# Side-chain substitutions in an antibody against MbtL

The target is the acyl carrier protein MbtL from Actinomycetes.

Target sequence: MTSSPSTVSTTLLSILRDDLNIDLTRVTPDARLVDDVGLDSVAFAVGMVAIEERLGVALSEEELLTCDTVGELEAAIAAKYRDE

Starting antibody Fv, numbered sequentially along each chain: VH: QVQLVESGGGVVRPGRSLRLSCAASGFTLIEADMNWVRQAPGKGLEWVAYIFTLLGTKFYRDSVKGRFTISRDDSKNTLYLQMNSLRTEDTAVYYCARYEDFHDPNGRYVQVLDVWGLGTTVTVSS VL: DIVMTQSPLSLSVTPGEPASISCRSSQSLLGSKGRNFLDWYLQKPGHSPQLLIYLASNRFSGVPDRFSGSGSGTEYTLKISRVEAEDVGVYYCMQDLERSLTFGQGTKLEIK

Predicted complex (target, then binder):
């Protein structure tokens, strides 16, 4: 039995930095995905594809509509990832 | 060896504030999801607050939302619970607990509260 | 919030005899992939809680094999096949299906 750091948080941050070219100094849990981080619809689509490839998680439209902030997105991904 | 030690409890009147500390050793605090769980005298366990790793996303039970703030100081490897506007129903022993990911013997990815601190007592009374 | 209800709330057992503790949730704890998000904890007198069983039926590392968990959906059971003196304390079920974790009221186990 082994312990490891949260895979979801690490993966999300790497996608934001490496796949979406986001300056992580602006990424806080309360940062709004659109207004503060600056994700447009193309960036969201790229990000969700990367999430599915790396974590095997696909969020539904309903799940995404409830996510306004980075923290909410992380929590939605984490909940889905745990159920895998 | 992994250990959590709480401090900062005491006796205060309603409406006052306290800050609890939870010193972690044997692991790096930012690498685990952390919780505060409380236990009122003669009562059961009650979850209070949760902070995610790395990003530090925070969640609270409804009855403490707006009054309590969970936080951590990575340089001190210490978790905090700032408790403002304390009420008599906040009287409890407060535990910090590590919510940790692992693979079990069957290969499943699992999260559990695997390490608990010793607890610190908060009494709110007039 | 998901309400967790334990029974009995108190249990007195002769050493070597079995014990059984029930936990009921106000809604199903069964995930979409068939996992039951229900854990069991023991709080020994004067100590903080310790994990016994995760995902309804899996013993955590170091937990004796006399402890077993079963159940699904809204009903779960912890069994101790032969109670020993070191098993005294308060047993809690906990759901972690939702981030707002909730515990049962606890079941105090004592030796007759």
């Amino acid at each position: 039995m082994t312990s490891s750091p949260s895979t979801v948080s690490t993966t999300l941050l790497s996608i934001l930095r490496d796949d979406l070219n986001i300056d992580l100094t602006r990424v806080t849990p309360d940062a709004r995905l659109v207004d503060d981080v600056g994700l447009d619809s193309v960036a969201f689509a790229v990000g969700m594809v990367a999430i599915e490839e790396r974590l095997g998680v696909a969020l539904s439209e309903e799940e995404l509509l409830t996510c306004d902030t980075v923290g909410e997105l992380e929590a939605a991904i984490a909940a889905k990832y745990r159920d895998e | 060896q992994v250990q959590l030690v709480e401090s900062g409890g005491g006796v205060v009147r309603p409406g006052r504030s306290l800050r609890l500390s939870c010193a972690a050793s044997g692991f790096t605090l930012i690498e685990a999801d952390m919780n505060w769980v409380r236990q009122a005298p003669g009562k059961g366990l009650e979850w209070v607050a949760y902070i995610f790793t790395l990003l530090g996303t925070k969640f609270y039970r409804d009855s403490v939302k707006g009054r309590f703030t969970i936080s951590r100081d990575d340089s001190k490897n210490t978790l905090y619970l700032q408790m403002n506007s304390l009420r008599t129903e906040d009287t409890a022993v407060y535990y910090c607990a590590r919510y940790e990911d692992f693979h079990d013997p069957n290969g499943r990815y699992v999260q559990v509260l695997d390490v608990w601190g010793l607890g610190t007592t908060v009494t709110v009374s007039s | 919030d998901i309400v967790m209800t334990q029974s009995p709330l108190s249990l007195s057992v002769t050493p070597g005899e079995p014990a059984s503790i029930s936990c009921r949730s106000s809604q199903s704890l069964l995930g979409s992939k068939g996992r039951n998000f229900l854990d069991w904890y023991l709080q020994k007198p004067g100590h903080s809680p310790q994990l016994l069983i995760y995902l309804a039926s899996n013993r955590f590392s170091g937990v004796p094999d006399r402890f077993s968990g079963s159940g699904s959906g809204t009903e779960y059971t912890l069994k101790i096949s032969r109670v020993e003196a070191e098993d005294v304390g308060v047993y809690y079920c906990m759901q972690d299906l939702e981030r707002s974790l909730t515990f049962g009221q606890g079941t105090k186990l004592e030796i007759k």

Every structure and binding effect described here is computed rather than measured.

## Mutant 1

The first mutant has serine in place of heavy-chain Thr53 and lysine in place of light-chain Arg35. The threonine rests on target Ser6, while the arginine lies against target Glu84 and hydrogen-bonds to the backbone there and at Arg82.

Predicted binding is improved, and this mutant becomes the parent, the design on which further substitutions are made and judged. The serine hydrogen-bonds with target Ser6 and Ser9. The lysine keeps the Arg82 bond and forms a salt bridge with Glu84. Better polar pairing at either site could explain the gain.

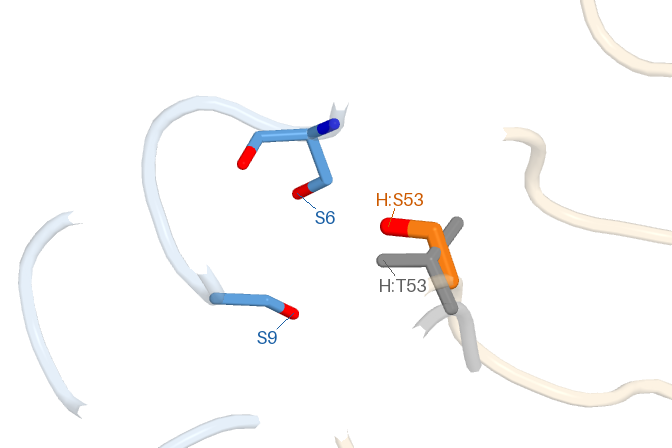
Serine (orange) in place of heavy-chain Thr53 (gray), with target Ser6 and Ser9 (blue). These views use one predicted model apiece and draw its polar contacts as dashes; the text follows the consensus of the predictions, so the two can differ.

## Mutant 2

Glutamate goes in place of heavy-chain Leu54, a CDR-H2 residue that touches Ser9 and Thr10 on a target helix.

The mutant ranks better and becomes the parent. The glutamate stays against Ser9, and the backbone of neighboring heavy-chain Leu55 gains a hydrogen bond to that serine. A polar side chain may suit this hydroxyl-bearing patch better than leucine does.

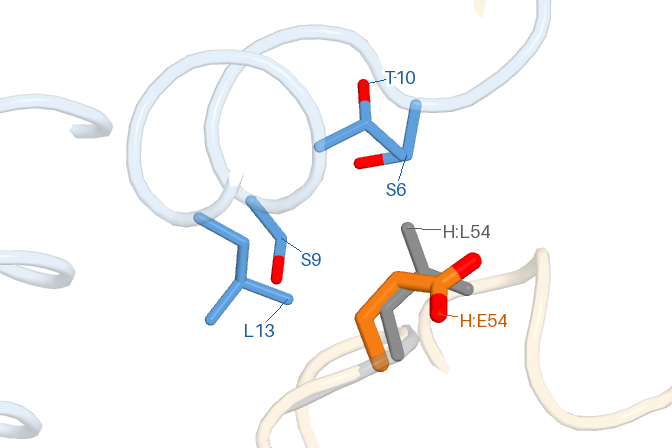
Glutamate in place of heavy-chain Leu54, with target Ser6, Ser9, Thr10 and Leu13.

## Mutant 3

The heavy chain takes leucine in place of Glu31 and asparagine in place of Asp101. Both acids only graze the target's N-terminal loop, the first at Ser6 and the second at Thr2, Ser4 and Ser6.

Predicted binding is weaker, so the parent stays. The leucine settles on target Pro5, the asparagine remains in faint contact, and heavy-chain Glu54 trades packing against target Ser9 for a hydrogen bond to Thr10. These contacts do not explain the decline.

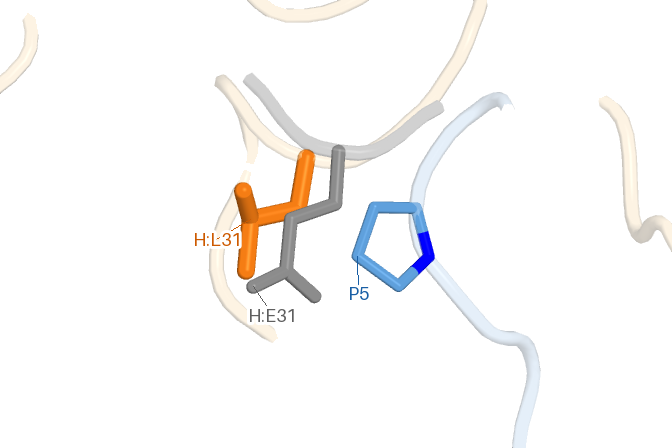
Leucine in place of heavy-chain Glu31, with target Pro5.

## Mutant 4

In CDR-L3, phenylalanine stands in place of light-chain Arg99, whose positive charge lies near that of target Arg82.

The predicted effect is positive, and the substitution is kept. The ring lies against target Ala78, Ala79 and Arg82. That arginine gains a hydrogen bond from heavy-chain Tyr50 but loses its salt bridge with light-chain Asp96. Relieving charge repulsion and covering the helix's small nonpolar side chains probably outweigh the loss.

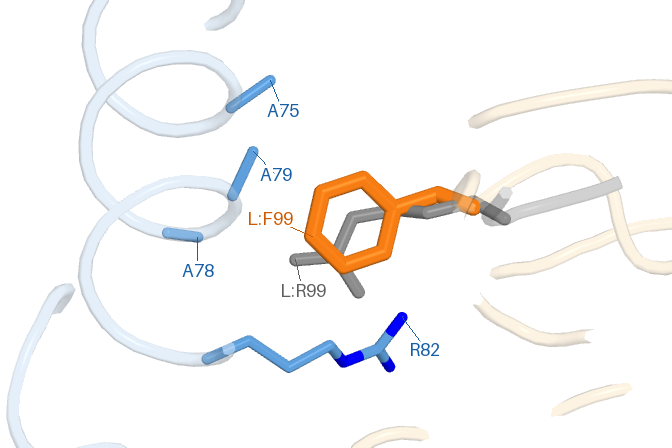
Phenylalanine in place of light-chain Arg99, with target Ala75, Ala78, Ala79 and Arg82.

## Mutant 5

This mutant carries histidine in place of light-chain Gly31, which just brushes target Asp83.

It ranks worse and is set aside. The histidine touches and hydrogen-bonds to Asp83, but light-chain Ser32 loses its backbone bond to the same residue. Light-chain Lys33 also leaves target Glu84, and heavy-chain Tyr50 releases target Arg82. Fitting a side chain where there was none may disturb the surrounding loop.

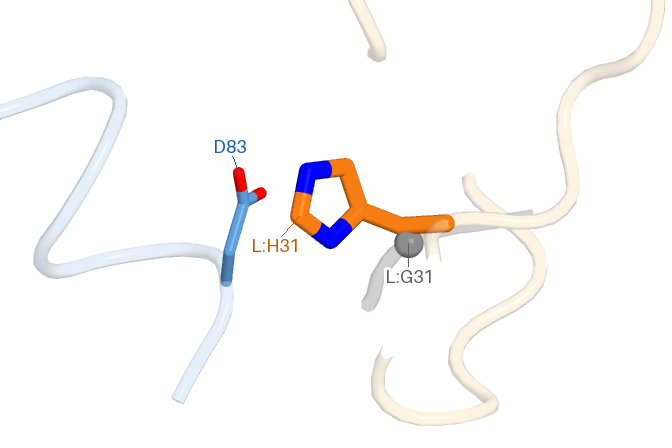
Histidine in place of light-chain Gly31, with target Asp83.

## Mutant 6

The heavy chain receives tyrosine in place of Phe52 and aspartate in place of Thr57. The phenylalanine covers target Glu74, Ala75 and Ala78, while the threonine sits on target Gly71 and hydrogen-bonds to Glu74.

Predicted binding is greatly reduced, and neither substitution is kept. The antibody cannot be placed reliably on the target, so there are no new contacts to interpret. Aspartate might repel Glu74, or the tyrosine hydroxyl might crowd the helix, but their effects cannot be separated.

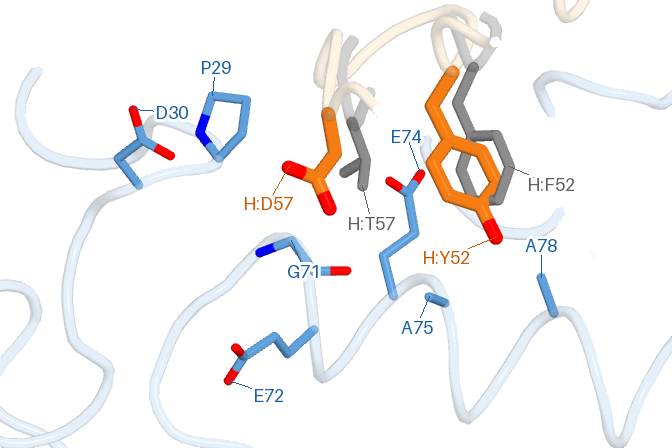
Tyrosine in place of heavy-chain Phe52 and aspartate in place of heavy-chain Thr57, with target residues including Gly71, Glu74, Ala75 and Ala78.

## Mutant 7

Tyrosine is now the sole substitution, in place of heavy-chain Thr57, which meets target Gly71 and hydrogen-bonds to Glu74.

The mutant ranks far worse, and the threonine stays. The ring spreads across target Pro29, Gly71, Glu72 and Ala75, but the Glu74 bond is gone. Wider contact apparently cannot replace a small, neutral side chain that holds its hydroxyl at a suitable distance from the acid.

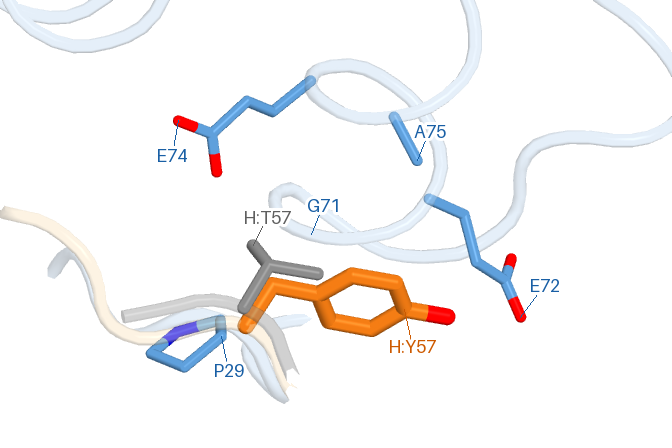
Tyrosine in place of heavy-chain Thr57, with target Pro29, Gly71, Glu72, Glu74 and Ala75.

## Mutant 8

The heavy chain's first CDR takes glutamine in place of Glu31 and tyrosine in place of Ala32. In the current parent, the glutamate rests on target Pro5 and the alanine scarcely reaches target Ser3.

Predicted binding is stronger, and both substitutions pass into the parent. The glutamine keeps the Pro5 contact and adds a backbone-to-backbone hydrogen bond with target Ser6, while the tyrosine lies along target Ser4 and Pro5. Together they seem to hold the N-terminal loop more fully, though neither can be credited alone.

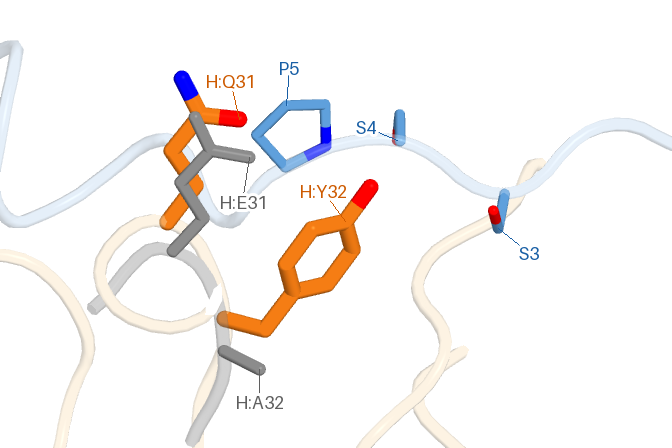
Glutamine in place of heavy-chain Glu31 and tyrosine in place of heavy-chain Ala32, with target Ser3, Ser4 and Pro5.

## Mutant 9

Histidine goes in place of heavy-chain Leu55. The leucine nestles among target Val27, Thr28, Pro29, Val70 and Glu74, with its backbone bonded to target Ser9.

The predicted effect is strongly negative, so the leucine remains. Histidine occupies much the same site and even hydrogen-bonds to Glu74 and the Val27 backbone. The likely problem is that burying a polar ring among mostly nonpolar neighbors costs more in lost hydration than those bonds repay.

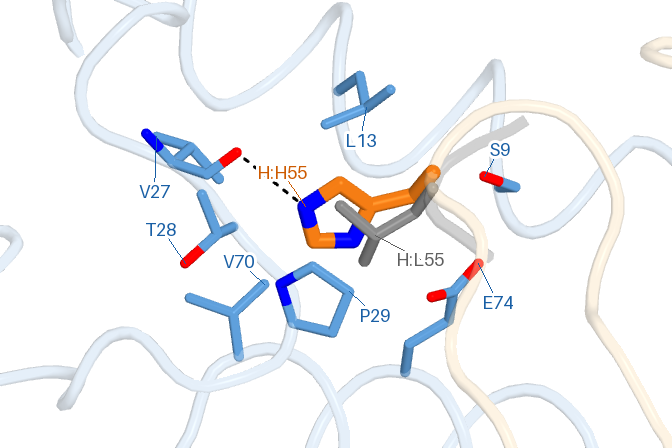
Histidine in place of heavy-chain Leu55, with target Ser9, Leu13, Val27, Thr28, Pro29, Val70 and Glu74.

## Mutant 10

Methionine is tried in place of light-chain Phe99, the ring covering target Ala78, Ala79 and Arg82.

Predicted binding is reduced, and the parent is retained. Methionine makes only glancing contact with Ala78 and Arg82. Hydrogen bonds from heavy-chain Tyr50 to target Arg82 and from heavy-chain Ser53 to target Ser6 also disappear. A flexible chain probably covers this surface less well than a flat ring.

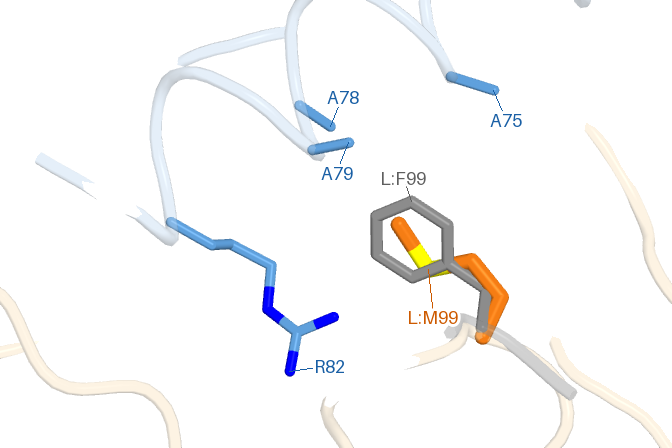
Methionine in place of light-chain Phe99, with target Ala75, Ala78, Ala79 and Arg82.

## Mutant 11

This mutant combines glutamine in place of heavy-chain Tyr32 with histidine in place of light-chain Ser32. The tyrosine leans on target Ser4 and Pro5, and the serine hydrogen-bonds to target Asp83 through both backbone and side chain.

The pair ranks worse and is dropped. Glutamine bonds to the Ser4 backbone but gives up the ring's packing, and heavy-chain Asp101 loses its own bond to that backbone. Histidine still touches Asp83 but lacks the side-chain bond. Either site could account for the result.

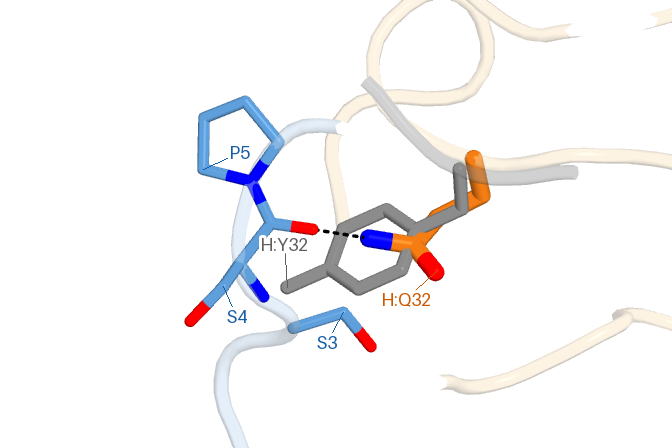
Glutamine in place of heavy-chain Tyr32, with target Ser3, Ser4 and Pro5.

## Mutant 12

Leucine stands in place of light-chain Phe99, which lies over target Ala78, Ala79 and Arg82.

With predicted binding weaker, phenylalanine stays. Leucine only skims target Ala75 and Arg82, and heavy-chain Tyr50 again loses its bond to Arg82. Taken with methionine, this suggests that nonpolar character is not enough and that the ring's size and shape matter.

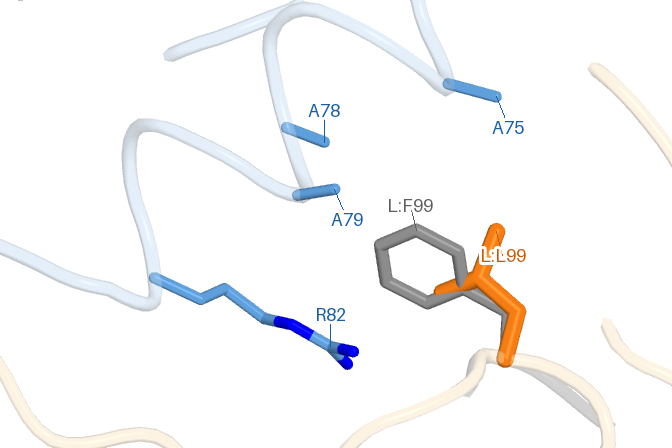
Leucine in place of light-chain Phe99, with target Ala75, Ala78, Ala79 and Arg82.

## Mutant 13

Arginine goes in place of light-chain Lys33, which rests against target Asp83.

Predicted binding is essentially unchanged, and the parent keeps its lysine. Arginine reaches target Glu84 as well as Asp83. Both side chains bring a positive charge to the acidic C-terminus, which may be why they perform alike.

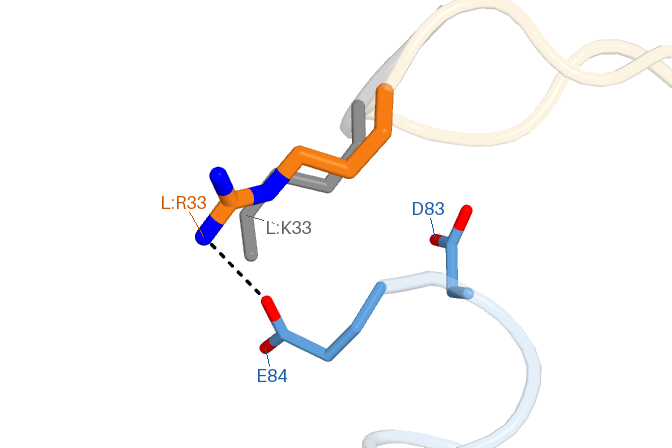
Arginine in place of light-chain Lys33, with target Asp83 and Glu84.

## Mutant 14

Tryptophan is introduced in place of heavy-chain Phe52, whose ring sits on target Glu74, Ala75 and Ala78.

Predicted binding is much weaker, and the substitution is discarded. Tryptophan touches the same residues, but heavy-chain Tyr32, Tyr50 and Glu54 lose contacts with target Pro5, Arg82 and Thr10, respectively. The larger ring may act as a wedge that shifts other parts of the interface.

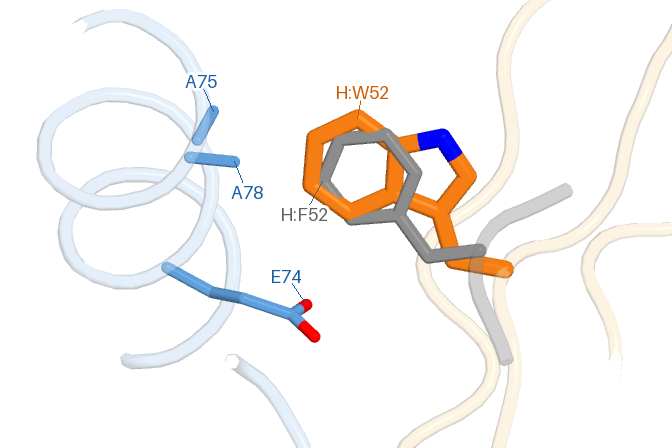
Tryptophan in place of heavy-chain Phe52, with target Glu74, Ala75 and Ala78.

## Mutant 15

Asparagine goes in place of light-chain Ser32, whose backbone and hydroxyl both hydrogen-bond to target Asp83.

The mutant ranks about the same, so the parent stands. Asparagine preserves only the backbone bond, which suggests that the serine hydroxyl contributes little.

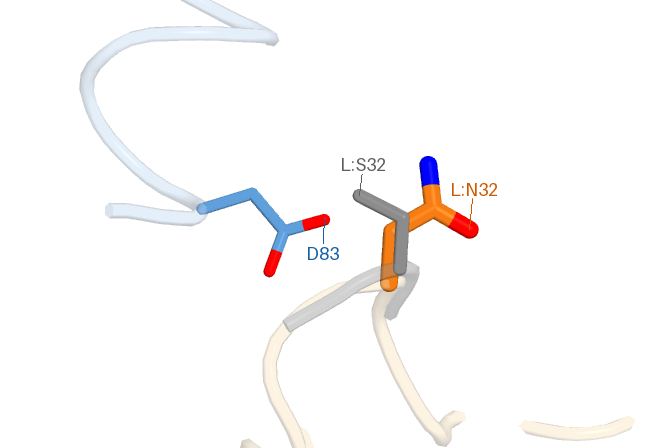
Asparagine in place of light-chain Ser32, with target Asp83.

## The resulting design

Mutant 8 is the best overall. It ranks far better than the starting antibody, and its interface is predicted with confidence. It carries heavy-chain Gln31, Tyr32, Ser53 and Glu54, together with light-chain Lys35 and Phe99.

Final sequence: VH: QVQLVESGGGVVRPGRSLRLSCAASGFTLIQYDMNWVRQAPGKGLEWVAYIFSELGTKFYRDSVKGRFTISRDDSKNTLYLQMNSLRTEDTAVYYCARYEDFHDPNGRYVQVLDVWGLGTTVTVSS VL: DIVMTQSPLSLSVTPGEPASISCRSSQSLLGSKGKNFLDWYLQKPGHSPQLLIYLASNRFSGVPDRFSGSGSGTEYTLKISRVEAEDVGVYYCMQDLEFSLTFGQGTKLEIK

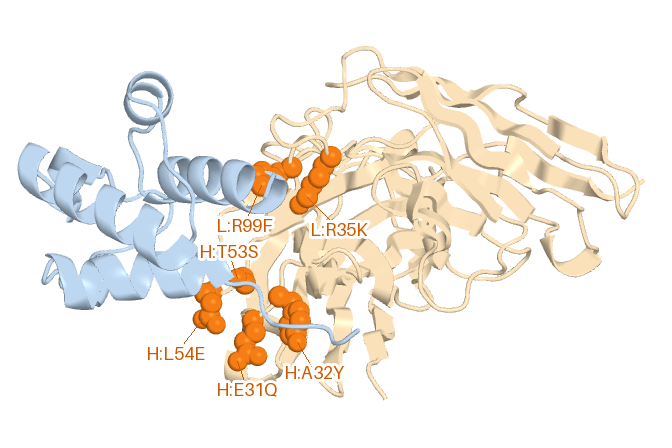
The final complex, with the target pale blue, the antibody pale orange and the side chains that differ from the start as orange spheres.

## What MbtL wants from a binder

Along the target helix from Val70 to Arg82, the predictions favor closely fitted side chains: phenylalanine at heavy-chain 52 and light-chain 99 over the alanines, nonpolar leucine at heavy-chain 55, and small, neutral threonine at heavy-chain 57 to bond with target Glu74. Target Arg82 is surrounded by hydrogen-bond partners and rings, including heavy-chain Tyr50, Tyr109 and Gln111 and light-chain Phe37, although these positions were not varied.

Near the target's N-terminus, the predictions favor polar residues at heavy-chain 53 and 54, and glutamine paired with tyrosine at heavy-chain 31 and 32. At the acidic C-terminus, they favor retaining light-chain Gly31. The light chain offers positive charges there at 33 and 35, and tolerates arginine at 33 or asparagine at 32.

The predictions disfavor extra bulk at heavy-chain 52 or 57, a polar ring at heavy-chain 55, and a positive or aliphatic side chain at light-chain 99. An added contact is best judged alongside what it buries and what its neighbors lose.